An isoleucine, set on a helix among small glycine and threonine neighbours, offered a prominent hydrophobic handle on the target, an Hpt domain-containing protein from Succinimonas. Its partner was an 81-residue helical minibinder.

Target sequence: MNNIDNINKKYIDETVGITGAEPFTAALGLFRTQVSEYIASCRTYFRKGEYEEAGRELHKIKGAASSIGLSRLAVKAKEMELSLLEKRENYPFDPEIAAFNELVVQDEATLGQYLKSFPE

Starting binder: SLESELSEEDREFLKVYFFYFLVYRIFAGQVSDEEIEKKIYERAKDAKRREIAKEVLKIFLEGDDDPEEIFREILEIVERR

The two are predicted to dock like this:
Amino acid sequence: MNNIDNINKKYIDETVGITGAEPFTAALGLFRTQVSEYIASCRTYFRKGEYEEAGRELHKIKGAASSIGLSRLAVKAKEMELSLLEKRENYPFDPEIAAFNELVVQDEATLGQYLKSFPE
Amino acid sequence: SLESELSEEDREFLKVYFFYFLVYRIFAGQVSDEEIEKKIYERAKDAKRREIAKEVLKIFLEGDDDPEEIFREILEIVERR
Repeated sequence: MNNIDNINKKYIDETVGITGAEPFTAALGLFRTQVSEYIASCRTYFRKGEYEEAGRELHKIKGAASSIGLSRLAVKAKEMELSLLEKRENYPFDPEIAAFNELVVQDEATLGQYLKSFPE
Repeated sequence: SLESELSEEDREFLKVYFFYFLVYRIFAGQVSDEEIEKKIYERAKDAKRREIAKEVLKIFLEGDDDPEEIFREILEIVERR
């Protein structure tokens, strides 16, 4: 719970007040699977030297994270997208992805626990 | 507040549309605009809500990446009806 600043609490609170938490809880489940797919695709494109395509996979992660209130992940994905497109073959892919995956685990847990705090 | 003024039908309407908005954003281009529109359209209770659904879907698909702003625009459309 001391990681609440890593999610968009204001957006989640306002939206849950109208729709309930159920759409967010369901979407978080989909995000967990889909972000893994995007990372795998990004890795494949990067290894083939298809840097524009790899960048697009990171852009998809940014959009997905932003939509469910994972604001730190959205910011980080955007930074990685820009860095990958700038550095191309010199982008330190494996350490950047490893660091990102650690943030994914943390922030998914933070959001999941926060959503449970809402009644219904 | 806006929340306290919404009917249960409007809340269910917004819940369904918001969920499909999240699906569209998470699956980025893997679910066609037509498929999303169809799913929203099928859950609209009547012809009035089906027409609102088309307006809402357009905002979701064409809107900027600011989900708070997009959600507020949708609420304003629903409230006007």

All structures and outcomes here came from computational prediction, and real binding may differ.

That handle was the target's Ile18, initially touched by the binder's Glu3, Leu6, Leu14, Phe71 and Leu75. The binder's first helix ran across the target from Thr19 and Pro23 toward Phe31 and Tyr38, while its fourth helix faced the target's Tyr11 and Glu14. Each variant made several swaps in the binder and was compared with the baseline, the best design so far.

The first variant, F19Y, K45R and L75V, was predicted to be advantageous and became the baseline. Binder Tyr19 kept the phenylalanine's contacts with the target's Pro23 and Ala26, and the smaller Val75 still reached target Ile18. Binder position 45 had no steady contact before or after. The backbone of binder Ala28 gained a hydrogen bond to target Tyr38, which may have helped, though no single swap could be credited.

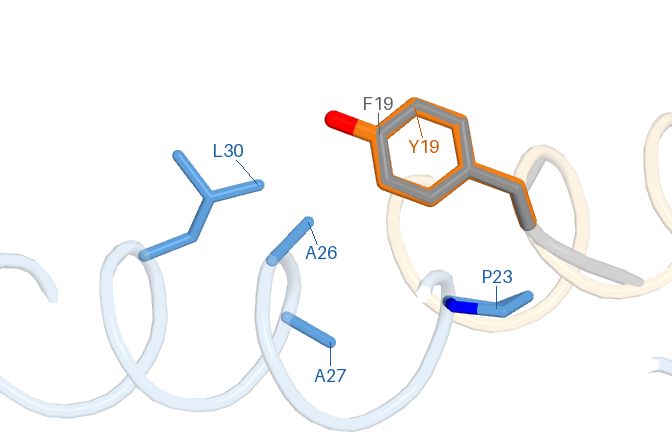
F19Y beside the target's Pro23, Ala26, Ala27 and Leu30, with the old side chain gray, the new one orange and target residues blue. Here and below, any dashes link polar atoms that lie close in one sampled model; only those that persist from model to model count as bonds in the text.

With E3H, K15L and P67A, predicted affinity was lower, so the baseline stayed. Binder Leu15 still lay against the target's Thr19 and Pro23 but could not form the lysine's salt bridge to Glu22. Binder Ala67 kept target Tyr11 while losing Ser66 and Ser67, and binder His3 touched target Ile18 instead of Gly17. Binder Gln30 also lost a hydrogen bond to target Tyr38, so the cost was probably spread around.

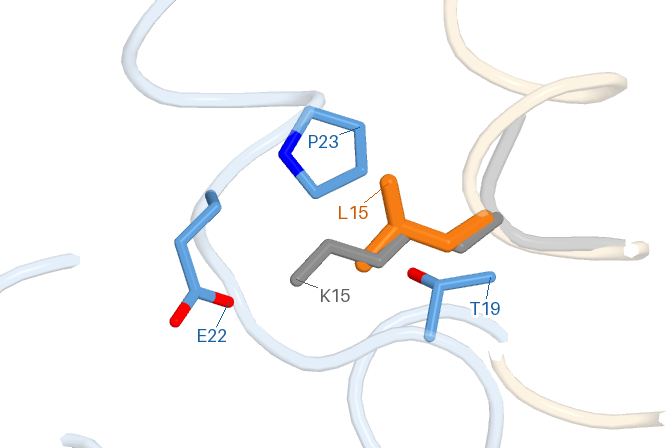
K15L with the target's Thr19, Glu22 and Pro23.

R25I, Q30N, P67I and V75N together were predicted to be highly damaging and were dropped. No reliable complex emerged, leaving only the old contacts as clues. The binder's Arg25 and Pro67 had both rested on target Ser67. The shorter Asn30 may have been unable to reach target Tyr38, and Asn75 put a polar amide where the binder had met hydrophobic target Ile18.

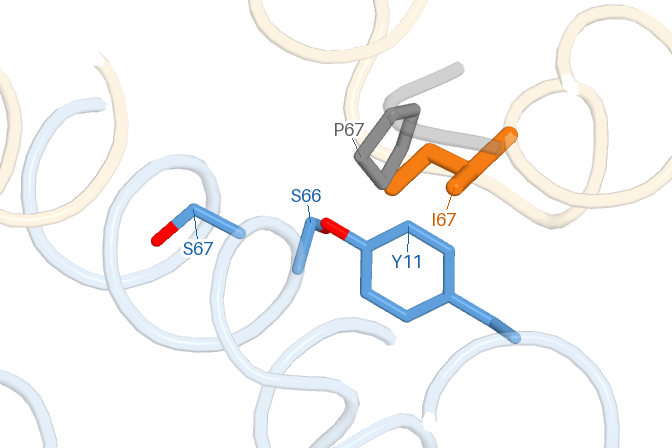
P67I with the target's Tyr11, Ser66 and Ser67.

For Y19T, I26R, F71A and V75K, the modelled interaction got much weaker, and the variant, whose placement was uncertain, was discarded. Binder Ile26 had nestled among the target's Ala27, Leu30, Phe31, Gln34 and Ala64, a largely nonpolar pocket likely to suit a long, charged arginine poorly. The other swaps removed binder rings from target Pro23 and Ile18 and brought a charge toward the latter.

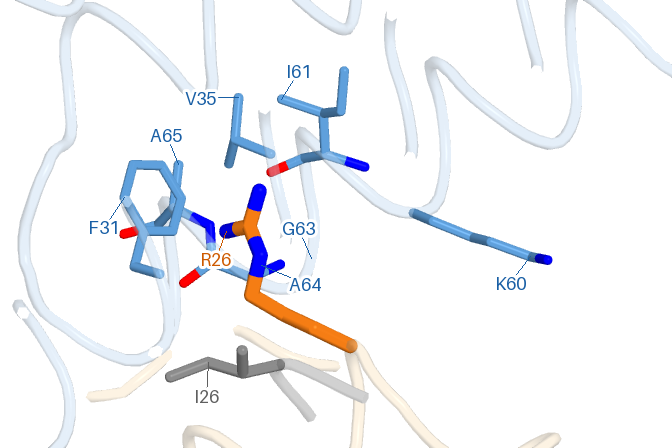
I26R laid onto the earlier design's pose, with target residues including Phe31, Val35, Lys60 and Ala64.

The pair K15Y and P67Q was predicted to be strongly deleterious and was not kept. The model found no convincing arrangement. A tyrosine at binder position 15 could not supply the charge that had paired with target Glu22, while glutamine replaced a compact, rigid proline beside target Tyr11. Either could have been responsible.

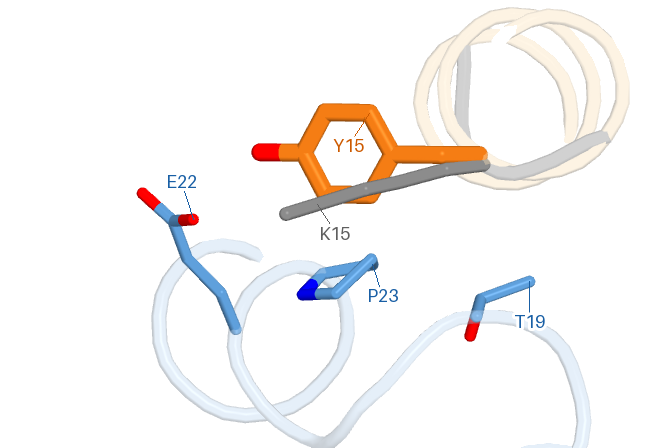
K15Y with the target's Thr19, Glu22 and Pro23.

Predicted affinity was far lower for K15N, L22N, F27Y and P67V, which left the baseline in place and gave no trustworthy structure. Binder Leu22 had sat against the target's Pro23, Ala27 and Ser67, and burying asparagine there would plausibly cost hydration without much return. The variant also altered the binder ring lying on target Leu30 and Gln34, along with both positions changed in the previous variant.

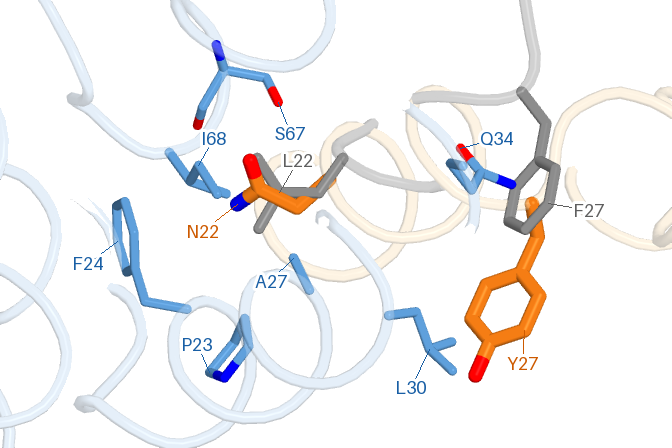
L22N and F27Y with target residues including Pro23, Ala27, Leu30, Gln34 and Ser67.

Combining R25Q, P67L, E68F and F71W made the modelled interaction weaker, and the swaps were set aside. Binder Gln25 still touched target Ser67, but Trp71, despite its larger ring, lost target Ile18. Binder Phe68 lay on target Glu14 and gave up the glutamate's contacts with target Lys10 and Tyr11, while binder Leu67 lost target Ser66. Hydrogen bonds from the binder's Ala28 and Gln30 to target Tyr38 vanished too, suggesting that extra bulk disturbed the wider fit.

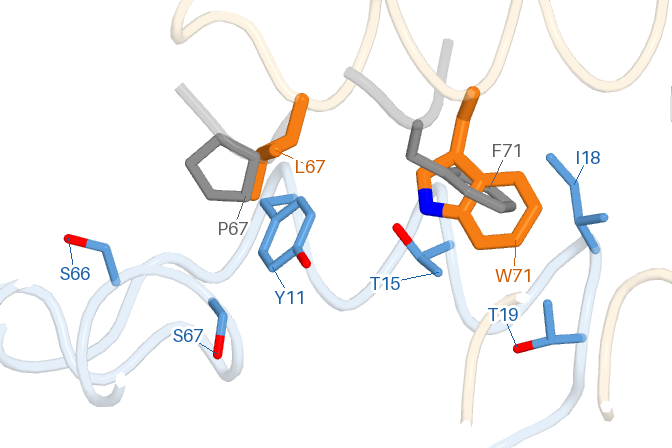
F71W and P67L with the target's Tyr11, Thr15, Ile18, Thr19, Ser66 and Ser67.

I26L with A28S was predicted to be damaging and was not adopted. Both binder positions kept their backbone hydrogen bonds to target Tyr38, as expected of bonds that need no particular side chain, although binder Gln30 lost its bond. Binder Leu26 retained the target's Ala27, Phe31 and Ala64 but lost Leu30 and Gln34. Since Ser28 matched the alanine's contacts, the leucine's different branching was the likelier cause.

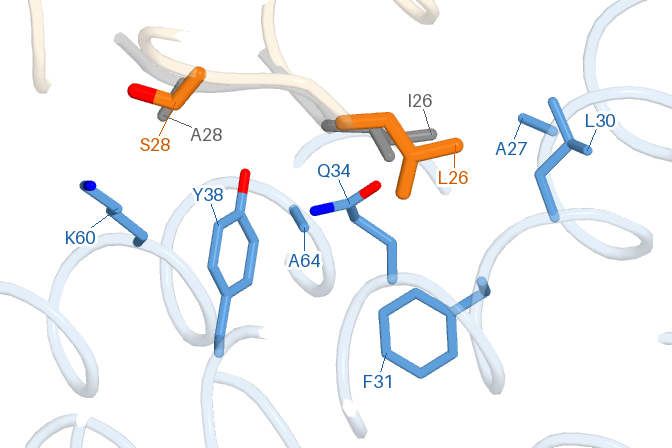
I26L and A28S with the target's Ala27, Leu30, Phe31, Gln34, Tyr38, Lys60 and Ala64.

F18L and E68Q gave higher predicted affinity, and both entered the baseline. Binder Glu68 had formed a salt bridge with target Lys10 but sat near the like-charged Glu14. Neutral Gln68 hydrogen-bonded to that glutamate instead, plausibly relieving repulsion. Binder Leu18 lost target Tyr11 while keeping Thr15, Thr19, Pro23 and Phe24. Elsewhere, binder Arg11 gained a hydrogen bond to the backbone of target Ile18, and the binder's Tyr19 and Leu22 reached target Leu30 and Phe24, respectively. Binder Lys15 left target Glu22, so that pairing appeared dispensable.

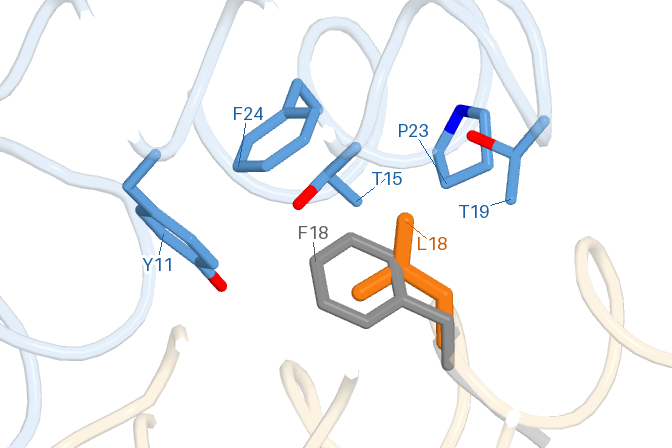
F18L with the target's Tyr11, Thr15, Thr19, Pro23 and Phe24.

The set L18F, L22A and R72H was predicted to be very deleterious and was rejected. Binder Leu22 had spanned the target's Pro23, Phe24, Ala27, Ser67 and Ile68, whereas alanine only grazed the last three, probably leaving a gap. Binder His72 traded the arginine's salt bridge with target Glu14 for a hydrogen bond. Binder Phe18 touched the target's Thr15, Pro23 and Phe24 but missed Thr19.

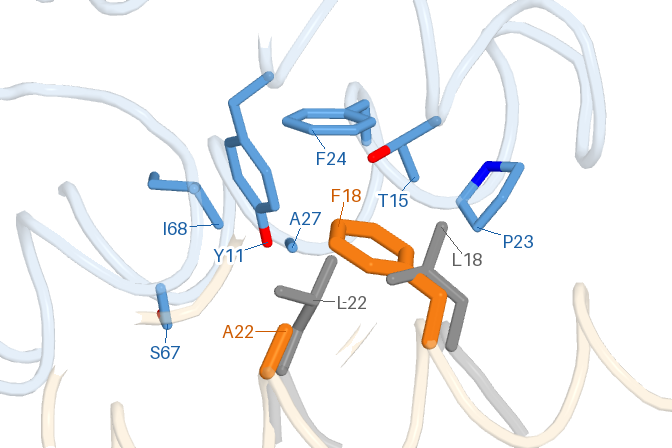
L18F and L22A with the target's Tyr11, Thr15, Pro23, Phe24, Ala27, Ser67 and Ile68.

After E3D, L14I, R25H and Q68L, the modelled interaction was much weaker, and the baseline stood. No dependable complex was available to inspect. Leucine at binder position 68 could not reproduce the glutamine's hydrogen bond to target Glu14, and the other swaps reshaped binder side chains that had met the target's Gly17, Ile18 and Ser67.

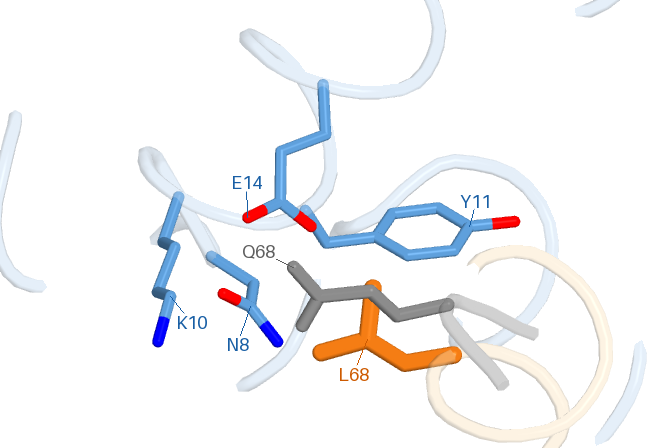
Q68L with the target's Asn8, Lys10, Tyr11 and Glu14.

L6Y, Y19L, D65G and F71G lowered predicted affinity sharply and went no further. The model could not settle on a binding mode. Glycine removed the whole side chain with which binder Phe71 had covered the target's Thr15, Ile18 and Thr19, and may also have loosened the helix. Binder Tyr19 lost its ring as well, whereas the binder's Leu6 and Asp65 had been only marginal contacts.

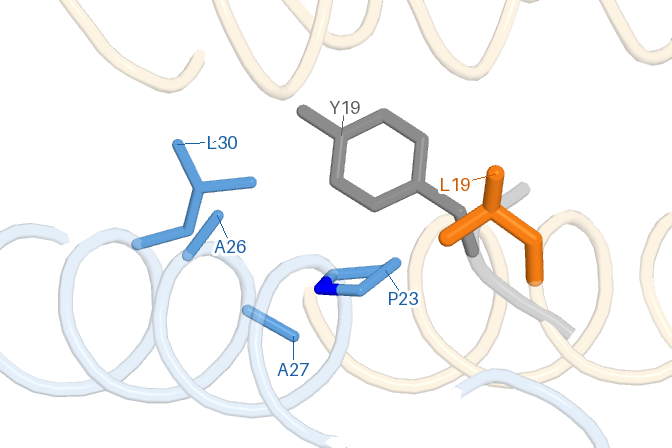
Y19L with the target's Pro23, Ala26, Ala27 and Leu30.

A variant carrying E3Y, L18A, F21V and F27Y was predicted to be severely damaging and was abandoned, with its position on the target unresolved. Alanine at binder position 18 was probably too small to cover the target's Thr15, Thr19, Pro23 and Phe24. Binder Phe21 had only brushed target Tyr11, but shrinking it could have affected the binder's own fold.

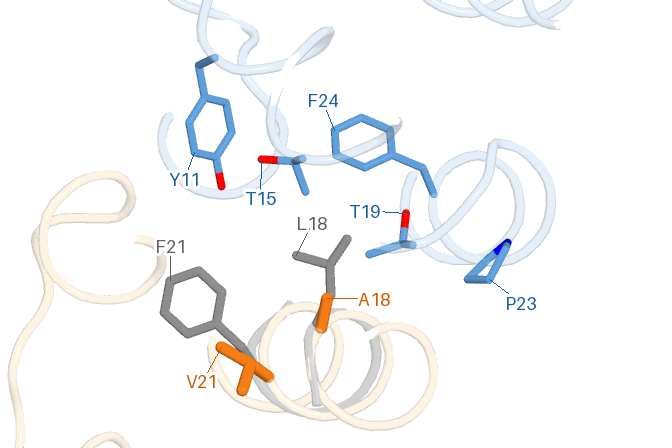
L18A and F21V with the target's Tyr11, Thr15, Thr19, Pro23 and Phe24.

With L18F, V23A, E42A and I74M, the modelled interaction got stronger, making this the new baseline. Binder Phe18 regained target Tyr11 and kept Thr15 and Phe24, but lost Thr19 and Pro23. Binder position 23 still only skimmed target Leu30, positions 42 and 74 made no steady contact, and binder Leu14 left target Ile18. These contacts did not explain the gain. It did suggest that L22A or R72H, rather than L18F, lay behind the earlier loss when those three were combined.

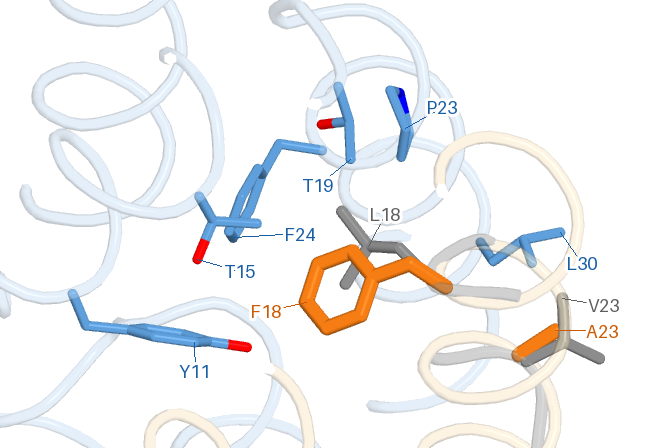
L18F and V23A with the target's Tyr11, Thr15, Thr19, Pro23, Phe24 and Leu30.

L6F, Y19L, Q30M and P67L were predicted to be strongly deleterious as a group and were not retained. Binder Leu19 held only target Pro23, losing Ala26 and Leu30, and binder Met30 could not replace the hydrogen bond to target Tyr38. Binder Ile26 also slipped off target Phe31. Binder Phe6 stayed on target Ile18 and Leu67 added target Ser66, but such contacts apparently did not compensate.

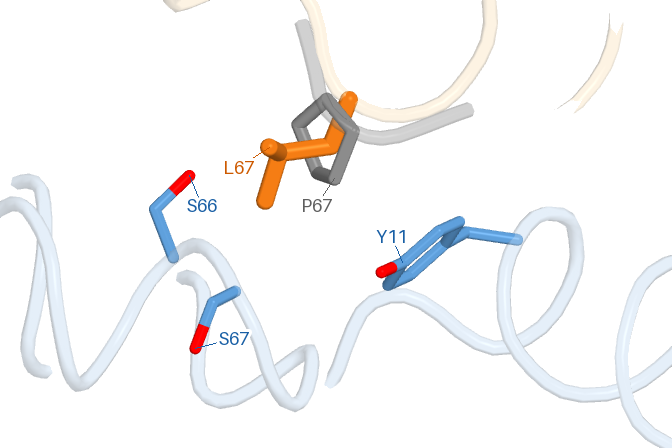
P67L with the target's Tyr11, Ser66 and Ser67.

Predicted affinity was lower with L22A, Q68R and R72H, so the baseline was unchanged. Binder Ala22 again made only glancing contact where leucine had fitted closely. Binder Arg68 took over the salt bridge to target Glu14 that His72 gave up, but it also lay near the positive target Lys10. Moving the charge apparently did not offset the lost packing.

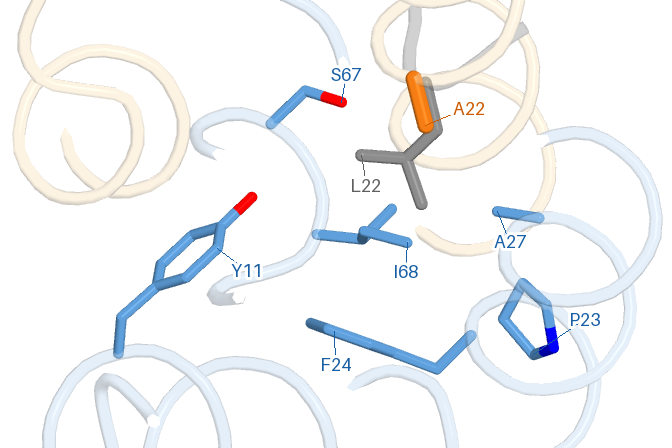
L22A with the target's Tyr11, Pro23, Phe24, Ala27, Ser67 and Ile68.

For K15P, F18E, Q68E and F71L, the modelled interaction weakened greatly, and the variant was discarded without a credible complex. Proline probably disrupted the binder's first helix, and binder Glu18 brought a charge toward the target's aromatic Tyr11 and Phe24. Binder Glu68 restored a negative charge near target Glu14, while Leu71 offered less surface to target Ile18.

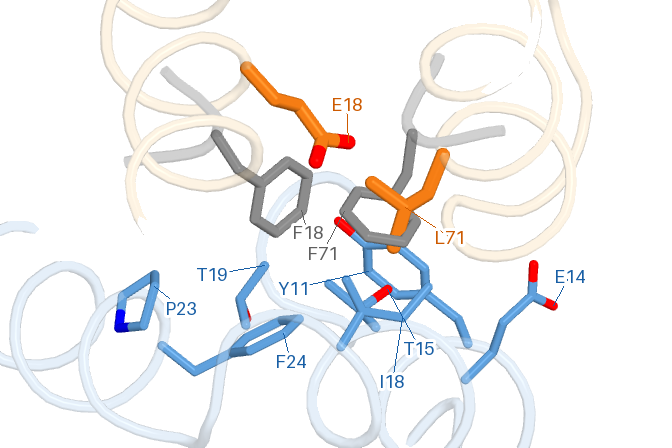
F71L and F18E laid onto the earlier design's pose, with target residues including Tyr11, Thr15, Ile18, Thr19 and Phe24.

I36V with Q68R was predicted to be deleterious, and the baseline held. Binder position 36 had no steady target contact. Binder Arg68 formed a salt bridge with target Glu14 and touched Lys10 and Tyr11, yet the binder's Tyr19 lost target Ala26 and Leu30, and its Ile26 lost that leucine too. The longer side chain may have shifted the binder, though an internal effect of Val36 could not be excluded.

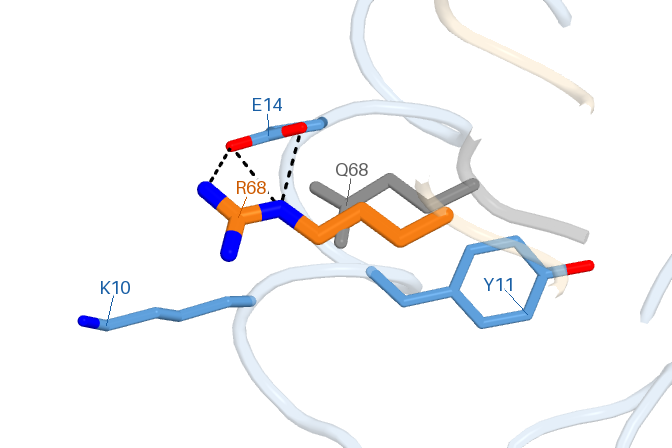
Q68R with the target's Lys10, Tyr11 and Glu14.

The best design overall was the baseline established by L18F, V23A, E42A and I74M. It also carried F19Y, K45R, L75V and E68Q, with binder position 18 back to its original phenylalanine. Its interface was confidently modelled, and its predicted affinity was far higher than that of the start.

Final binder: SLESELSEEDREFLKVYFYYFLAYRIFAGQVSDEEIEKKIYARARDAKRREIAKEVLKIFLEGDDDPQEIFREMVEIVERR

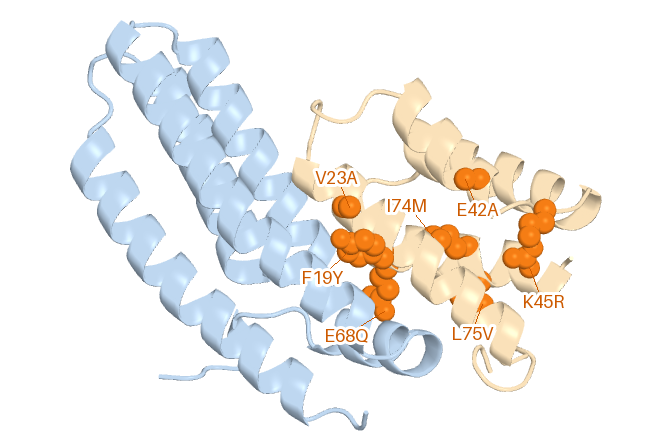
The whole final complex, with the target pale blue, the binder pale orange and side chains that differ from the start as orange spheres.

Because the swaps came in groups, lessons about single positions remained inferences. The predictions favored a hydrophobic stripe on the binder's first helix: phenylalanine or leucine at 18 against target Thr15 and Phe24, an aromatic ring at 19 over target Pro23 and Ala26, leucine at 22 by target Ala27 and Ile68, isoleucine at 26 against target Phe31, and phenylalanine at 27 on target Leu30. Binder Lys15 and Arg25 flanked this stripe, and the following loop hydrogen-bonded to target Tyr38 through the Ala28 backbone and Gln30.

On the binder's fourth helix, the predictions favored compact Pro67 beside target Tyr11, Phe71 over target Ile18, and neutral Gln68 with positive Arg72 facing target Glu14. They argued against shrinking the main hydrophobic side chains, burying charged or polar groups in their place, and adding bulk or a salt bridge at the edge at the expense of packing in the centre.